Mutating a minibinder against a bacterial MerR-type protein

The target is a bacterial HTH merR-type domain-containing protein.

Target sequence: MSEGKKRYHMISWVAEHYQIHPQTLRLYEREGLIKPTRSVGNTRLFDDDTCTRLEFVLTLTRDLGVNLAGVEVILNMKDQLDTLQGEVERLMTAIHREAARRQGVPREHALAVRPREGLVPDEGE

Starting binder sequence: SNEGKTIKELIQDLIAKFEASKASNQRNAAEYRDKDKTVYKAVVMLTAADQEAIEFLKKLLAQE

Structure prediction before any mutation:
């Protein structure tokens, strides 16, 4: 088992595993619905993230009957939402890191009360 | 890099971004309301997620 190492699949494996014709996978790539990477030899490589995205596309098309134009709309909106939620997660991480730093060094950068006197009044190390 | 922005300003910037995302999703929902019920429902759910994030951030901002 490969922890922290990326695993890649060739288009033939993906087509067999998901029971989908390779030409449909090429169509999804051409339409921007999936984004496999390319090897040095220009071979399509599907990592876990690409396979997860493909599974979502297949859920929309096969299970819910959404046409490709609708899949594109849903994916674009989901991607934008995921990006913004990632920004919230990074903000919360920064807030928690600042709170932890103040527990170790007694100076205020309190979320609720302090505007940005340089954002963080540094207590020096 | 936040370029000297306070936590309050960062929260306000994110609220503005989610408001814009919500407005875009509402326009798409209106487009698909009569075209495709499944797409419409998915877009409405994404709009609700935008709104939940806005409400969370506004509560956080009130604590600043």
């Amino acid at each position: 088992m490969s922890e922290g190492k990326k695993r890649y699949h060739m288009i033939s494996w993906v087509a067999e595993h998901y029971q989908i014709h390779p030409q449909t996978l090429r169509l999804y790539e051409r339409e921007g619905l999936i984004k496999p990477t390319r090897s040095v030899g220009n071979t399509r490589l599907f990592d876990d993230d690409t396979c997860t995205r493909l599974e979502f596309v297949l859920t929309l098309t096969r299970d819910l009957g959404v046409n490709l134009a609708g899949v594109e709309v849903i994916l674009n909106m989901k991607d934008q939402l995921d990006t913004l939620q990632g920004e919230v997660e990074r903000l919360m991480t920064a807030i928690h890191r600042e709170a932890a730093r103040r527990q170790g060094v007694p100076r205020e950068h309190a979320l609720a009360v302090r505007p940005r006197e340089g954002l963080v009044p540094d207590e020096g190390e | 890099s936040n370029e000297g922005k306070t936590i309050k300003e960062l929260i306000q910037d994110l609220i503005a971004k989610f408001e814009a995302s919500k407005a875009s999703n509402q326009r798409n929902a209106a487009e698909y309301r009569d075209k495709d019920k499944t797409v419409y429902k998915a877009v409405v759910m994404l709009t609700a997620a935008d709104q939940e994030a806005i409400e969370f951030l506004k509560k956080l901002l009130a604590q600043e």

All structures here are predicted, and every change in binding is a computational model's assessment of them, not a measurement.

Design 1. In the starting binder, F18 on the first helix lies against target L84, Q85 and V88. What does F18S do?

Result: The mutation is predicted to be harmful, and the starting binder remains the current lead. The complex cannot be modelled reliably, but serine is probably too small and polar to cover this largely hydrophobic patch.

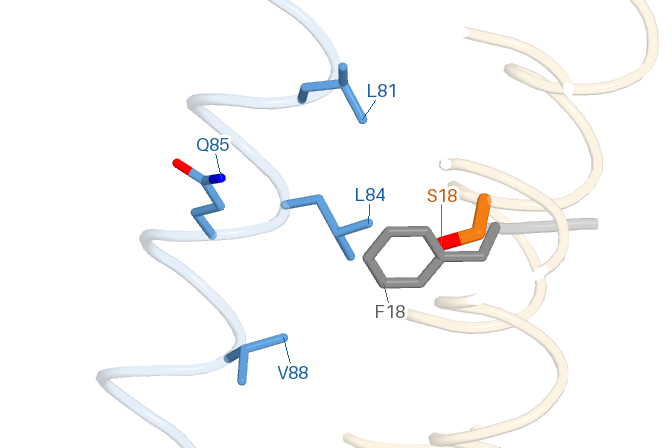
F18S beside target L81, L84, Q85 and V88, with the old side chain gray, the new one orange and target residues blue. Only one of the repeated predictions is pictured each time, with dashes for its possible hydrogen bonds; a bond that most other predictions lack is treated as absent in the text.

Design 2. On the binder's second helix, V43 contacts target M77 and D50 grazes target L81, while binder K5 and Q63 have no stable partners. How does K5D/V43M/D50W/Q63Y fare?

Result: The modelled interaction gets weaker, and the mutations are dropped. Larger side chains at 43 and 50 may crowd the interface, but there is no trustworthy structure to show it, and no single mutation can be blamed.

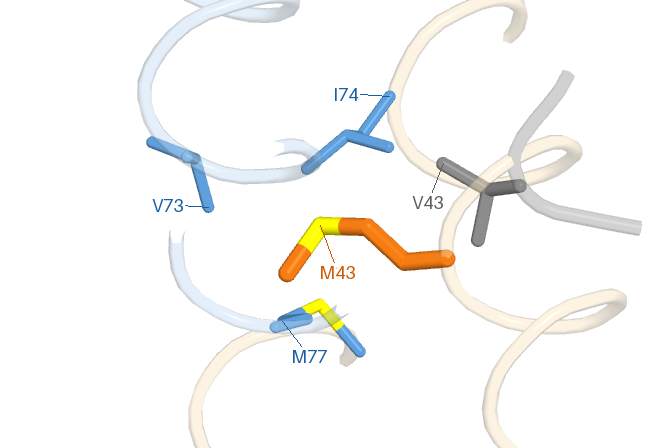
V43M with target V73, I74 and M77.

Design 3. Binder L10, on the first helix, rests on target L91. What follows from L10R?

Result: The modelled interaction gets much stronger, making this the current lead. R10 keeps the contact with target L91, and binder I11 now joins it. Arginine's long stem may preserve the packing while its charged tip suits the surrounding water.

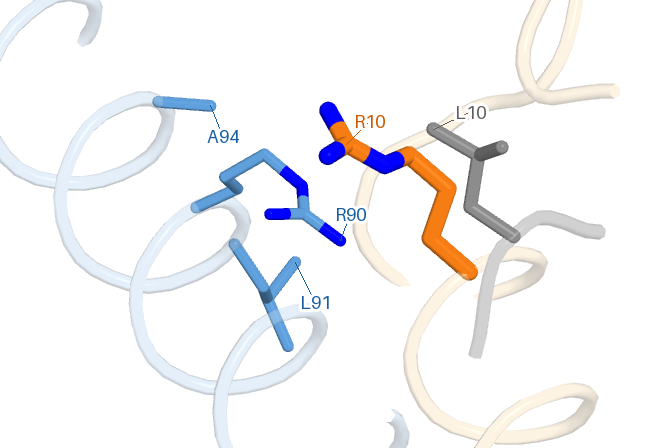
L10R with target R90, L91 and A94.

Design 4. Binder V43 sits against target M77, and the binder's last residue, E64, makes no lasting contact. What is the effect of V43A/E64Y?

Result: The pair is predicted to be very helpful and is carried forward. A43 still meets target M77, while Y64 only brushes target I95. Binder V39 gains target V73, binder L46 trades target K78 for L81, and binder A49 loses target L81. The smaller alanine may let the helices settle differently, though neither mutation is tested alone.

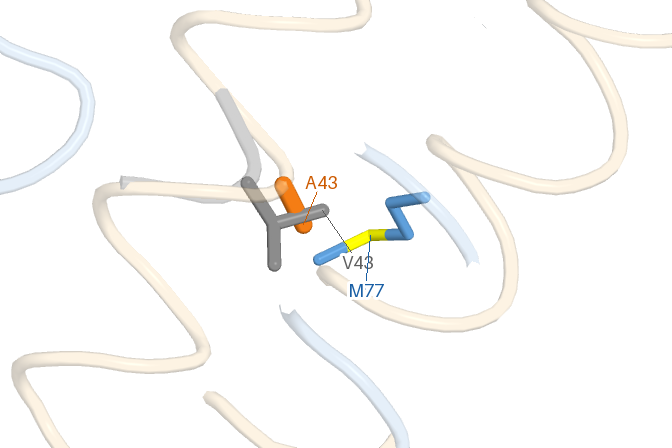
V43A with target M77, the old binder superimposed on the new pose.

Design 5. Binder L14, on the first helix, touches target E87, V88 and L91. How does L14K compare with the current lead?

Result: It is predicted to be harmful and is discarded. K14 forms a salt bridge with target E87 but leaves target V88 and L91. Placing a charge beside this hydrophobic surface may cost more than the ion pair returns.

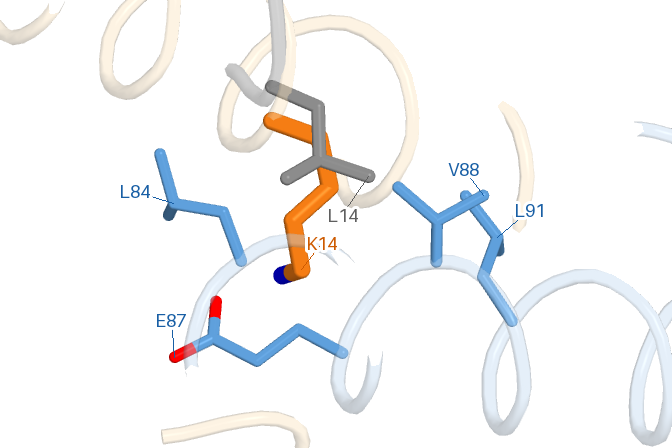
L14K with target L84, E87, V88 and L91.

Design 6. Binder E52, on the second helix, has no consistent contact with the target. What happens with E52M?

Result: The modelled interaction gets much weaker, so E52 stays. Methionine finds no partner either, and binder N28 loses target M77. These contacts do not explain so large an effect.

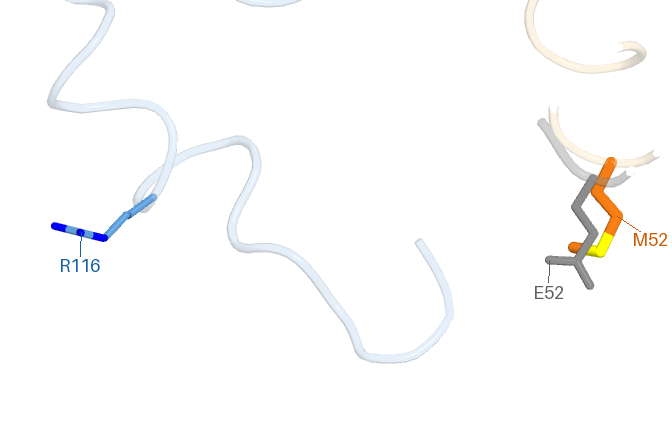
E52M with target R116.

Design 7. On the binder's second helix, V39 meets target G70, V73 and I74, while binder A53 has no regular partner. What does V39I/A53F do?

Result: The pair is predicted to be harmful and is not kept. I39 retains target G70 and I74 but loses V73, and F53 reaches target L81, Q85, V88 and P115. Added bulk at either position may disturb the fit despite the new contacts.

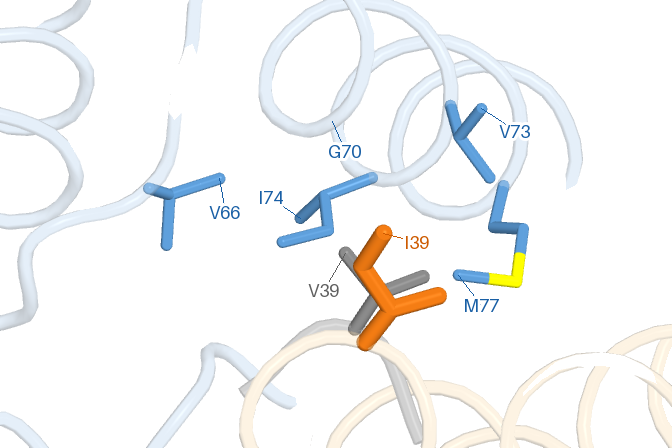
V39I with target V66, G70, V73, I74 and M77.

Design 8. Binder A42, on the second helix, lightly touches target I74, M77 and L119. How does A42I fare?

Result: It is predicted to be harmless, and the current lead stands. I42 packs against all three and target P121, but binder V39 loses target V73 and binder L46 loses target L81. The gains and losses may cancel.

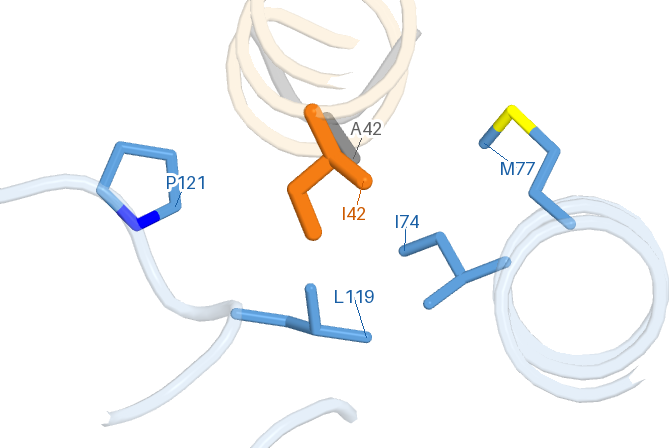
A42I with target I74, M77, L119 and P121.

Design 9. Binder T38, early in the second helix, leans on V66 in a target loop. What comes of T38V?

Result: The modelled interaction is essentially unchanged, and T38 is retained. Valine touches target L64 as well as V66. It replaces a hydroxyl with a methyl group, so the hydroxyl seems unimportant here.

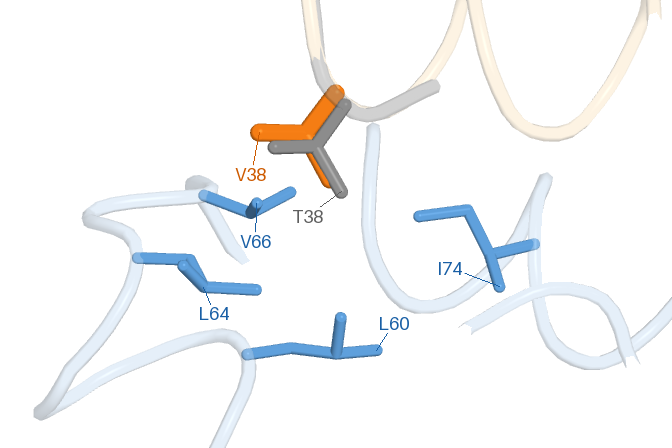
T38V with target L60, L64, V66 and I74.

Design 10. Binder N28, on the first helix, contacts target V73 and M77, and D36, in the binder's connecting loop, contacts target V66. What does N28F/D36Y do?

Result: The pair is predicted to be very harmful and is dropped. F28 keeps the same partners, while Y36 lies against target V66 and N67 and hydrogen bonds to N67, including its backbone. Binder Y32 and V39 both lose target V73, suggesting that one or both new rings displace existing packing.

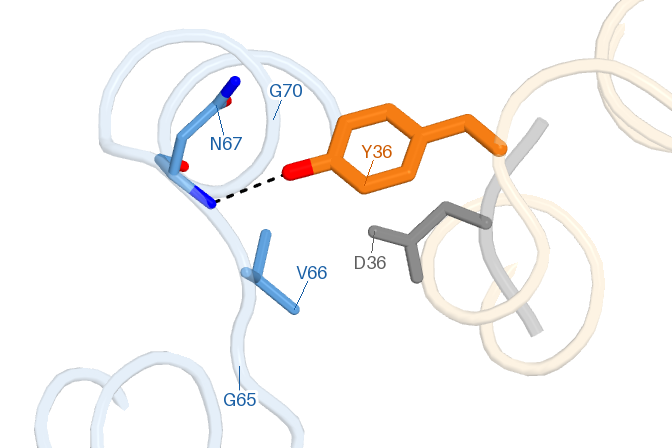
D36Y with target G65, V66, N67 and G70.

Design 11. In the current lead, F18 contacts target L84 and V88, and L46 contacts target M77, L81 and L119. Binder A42 skims target I74, M77 and L119, as binder Y64 does target I95. How does F18W/A42F/L46Y/Y64Q fare?

Result: The modelled interaction gets stronger, and all four mutations enter the current lead. W18 adds target L81, and Y46 lies along target M77, K78 and L81. F42 reaches target F56, L60, I74, L119, V120 and P121. Binder K41 gains target P121, while Q64 has no stable partner. Broader aromatic coverage of hydrophobic surface is a plausible cause, but the credit belongs to the set.

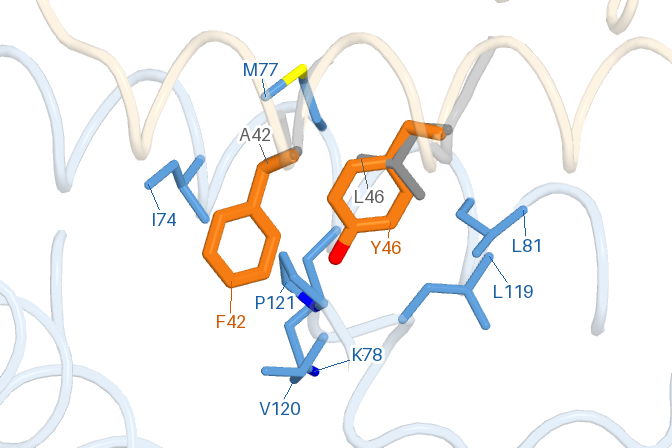
A42F/L46Y with target I74, M77, K78, L81, L119, V120 and P121.

Design 12. Binder S24, on the first helix, makes no persistent target contact. What is the effect of S24T?

Result: The mutation is predicted to be harmless but is not adopted. T24 also stays out of contact. Binder S21 loses its packing and hydrogen bond with target Q80, and binder F42 loses target L119, so those contacts appear dispensable.

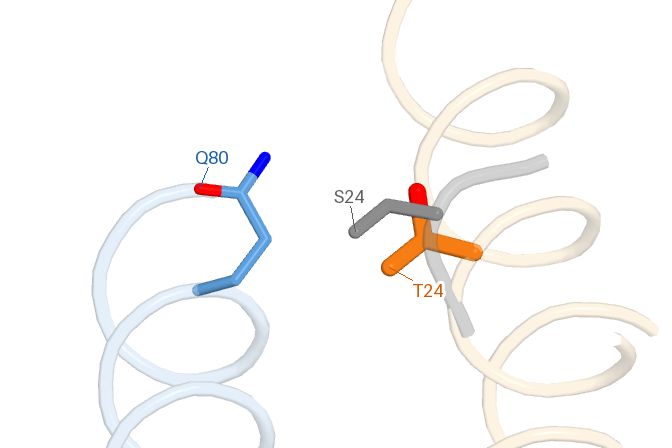
S24T with target Q80.

Design 13. Binder S21 hydrogen bonds to target Q80. On the binder's second helix, M45 has no steady partner, and A49 and D50 just reach target L81. What follows from S21M/M45L/A49V/D50M?

Result: The modelled interaction gets far weaker, and the set is rejected. M21 touches target Q80 without the hydrogen bond, L45 meets target L119, and M50 presses on target L81, which V49 only grazes. Farther away, binder I7 and R10 lose target L91, and binder L14 loses target V88. The mutations may together shift the first helix out of position.

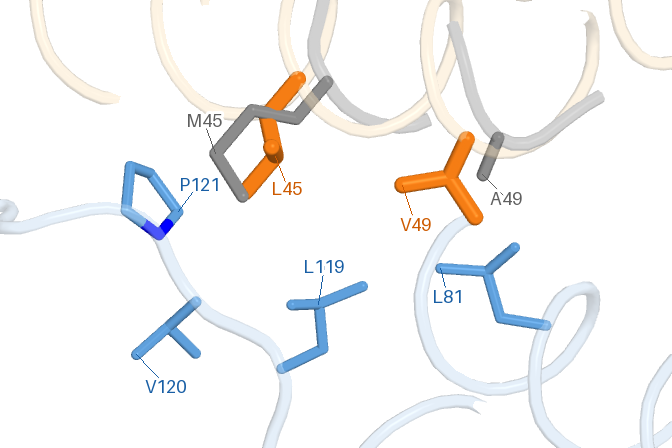
M45L/A49V with target L81, L119, V120 and P121.

Design 14. Binder L14 still contacts target E87, V88 and L91. What does L14V do?

Result: The modelled interaction holds about level, and L14 stays. Valine keeps only target L91, which binder I7 and R10 lose. New packing of binder K17 on target E87 and binder L57 on target V88 may compensate.

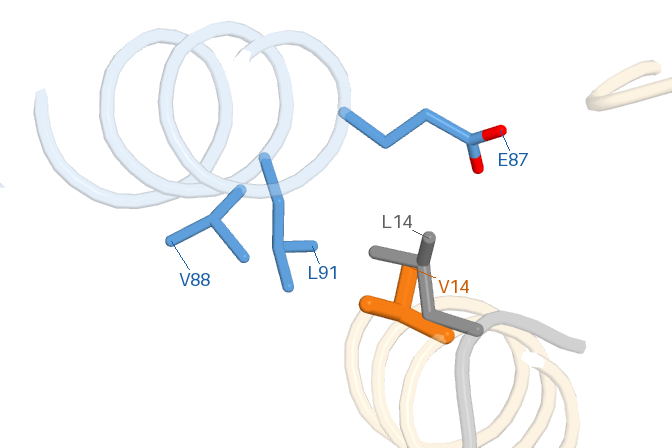
L14V with target E87, V88 and L91.

Design 15. Binder R10 contacts target L91, binder W18 contacts target L81, L84 and V88, and binder F56, on the second helix, contacts target M92 and L111. Binder Q63 has no regular partner. How does R10W/W18F/F56W/Q63L compare?

Result: The set is predicted to be harmless, leaving the current lead in place. W10 spreads over target E87, R90, L91 and A94 and hydrogen bonds to E87. W56 meets target V88 and M92 and hydrogen bonds to the backbone of target V113. F18 gives up target L81, and L63 remains unengaged. The extra contacts may add little, or losses may mask them.

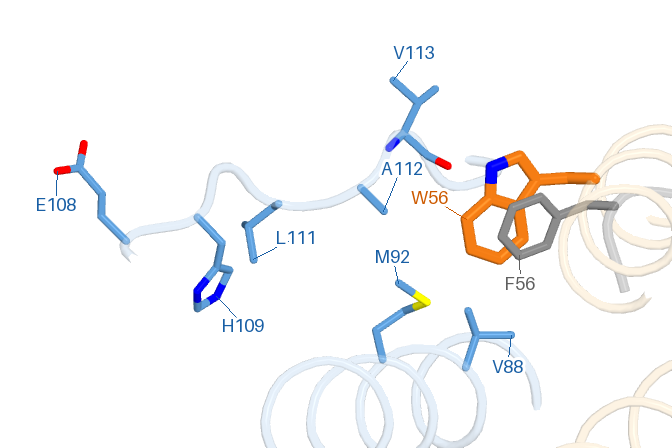
Binder F56W with target V88, M92, E108, H109, L111, A112 and V113.

Design 16. Binder R10 and W18 start with the same partners as before. Binder T38 contacts target L64 and V66, and binder F42 sits among target F56, L60, I74 and L119 through P121. What happens with R10Q/W18F/T38V/F42A?

Result: The modelled interaction changes little, and nothing is carried forward. Q10 and V38 preserve their positions' contacts, F18 loses target L81, and A42 keeps only target I74. Binder S21 and K41 release target Q80 and P121, respectively. Apparently neither the charge at 10 nor the extra bulk at 18 and 42 is essential.

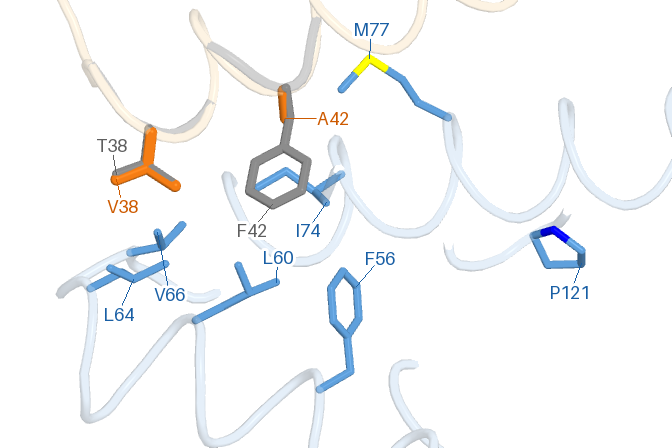
T38V/F42A with target F56, L60, L64, V66, I74, M77 and P121.

Design 17. Binder F42 spans target F56, L60 and I74 and the target loop from L119 to P121. What does F42A do alone?

Result: It is predicted to be harmless, and the current lead keeps F42. Alanine touches only target I74, so the ring's many contacts seem to contribute little. The gain in design 11 probably owes more to its other mutations.

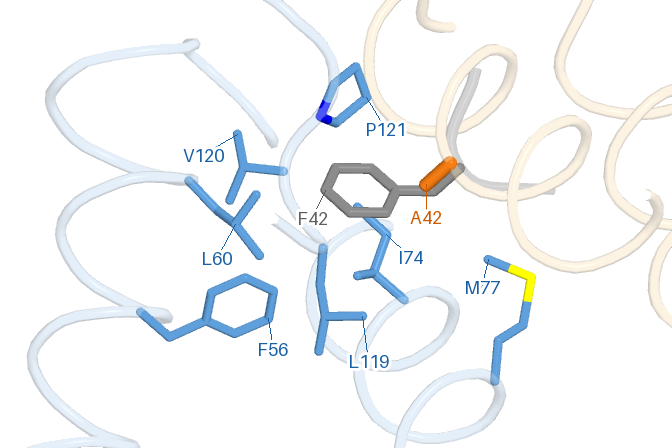
F42A with target F56, L60, I74, M77, L119, V120 and P121.

Design 18. Binder L14 lies against target E87, V88 and L91, and binder D36 now only brushes target V66. How does L14G/D36W fare?

Result: The modelled interaction stays much the same, and the pair is not adopted. G14 makes no stable contact, while W36 rests on target A69 and G70. Binder N28 loses target V73, and binder F56 loses target L111. Either the leucine is dispensable or the tryptophan offsets its removal.

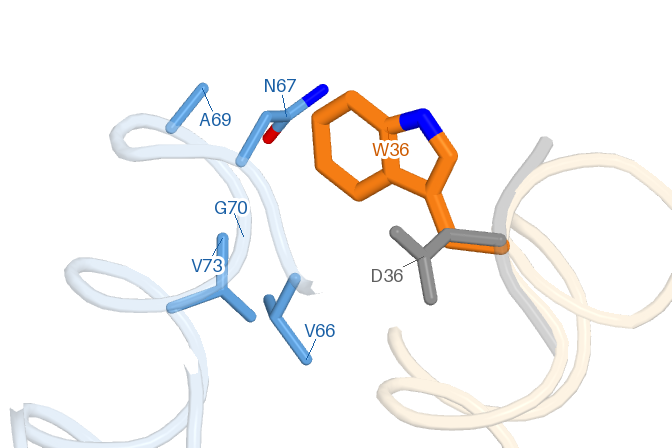
D36W with target V66, N67, A69, G70 and V73.

Design 19. Binder I11, on the first helix, contacts target L91, and binder Q63 has no lasting contact. What comes of I11L/Q63S?

Result: The pair is predicted to be harmless, and the current lead is unchanged. L11 still meets target L91, and S63 has no partner, as might be expected from a conservative swap and a change outside the interface.

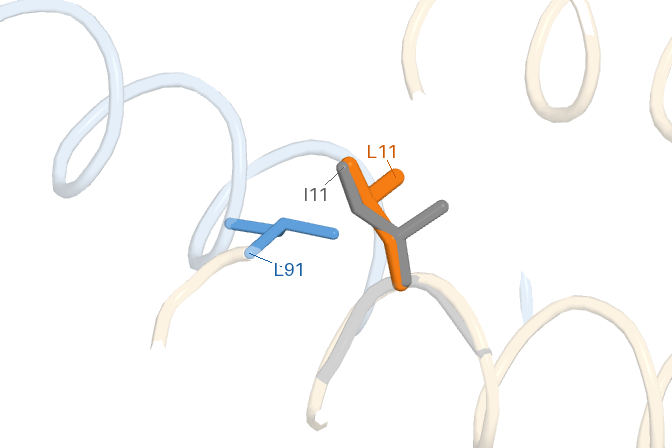
I11L with target L91.

The best overall is design 11, which carries L10R/F18W/A42F/V43A/L46Y/E64Q and has a confidently modelled interface. Its predicted interaction is far stronger than the starting binder's.

Final sequence: SNEGKTIKERIQDLIAKWEASKASNQRNAAEYRDKDKTVYKFAVMYTAADQEAIEFLKKLLAQQ

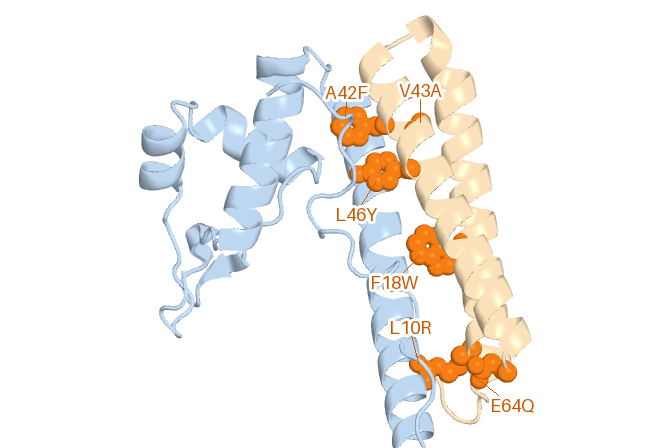
The final complex, with the target pale blue, the binder pale orange and side chains that differ from the start as orange spheres.

The predictions favor a binder that covers the target's hydrophobic helical face from V73 to I95. On the binder's first helix, I7, I11 and L14 supply nonpolar packing around target L91, and K17 pairs with target E87. Position 10 does much better with arginine than leucine, the only gain traced to one mutation, although glutamine and tryptophan are tolerated in combinations. Position 18 suits an aromatic ring against target L84 and V88.

On the binder's second helix, the favored arrangement has V39 against target V73 and I74, a small residue at 43 facing target M77, Y46 along target M77, K78 and L81, and an aromatic residue at 56 near target M92. Evidence for these comes only from combined mutations. Binder position 42 accepts small or large hydrophobic side chains, and 38 accepts threonine or valine.

The predictions disfavor serine at binder position 18, lysine at 14 and methionine in place of E52. They also disfavor the tested combinations that add bulk at 28 and 36, at 39 and 53, or at 50 along with 43 or 49. Extra contacts or hydrogen bonds do not by themselves strengthen the modelled interaction, especially when existing packing is lost.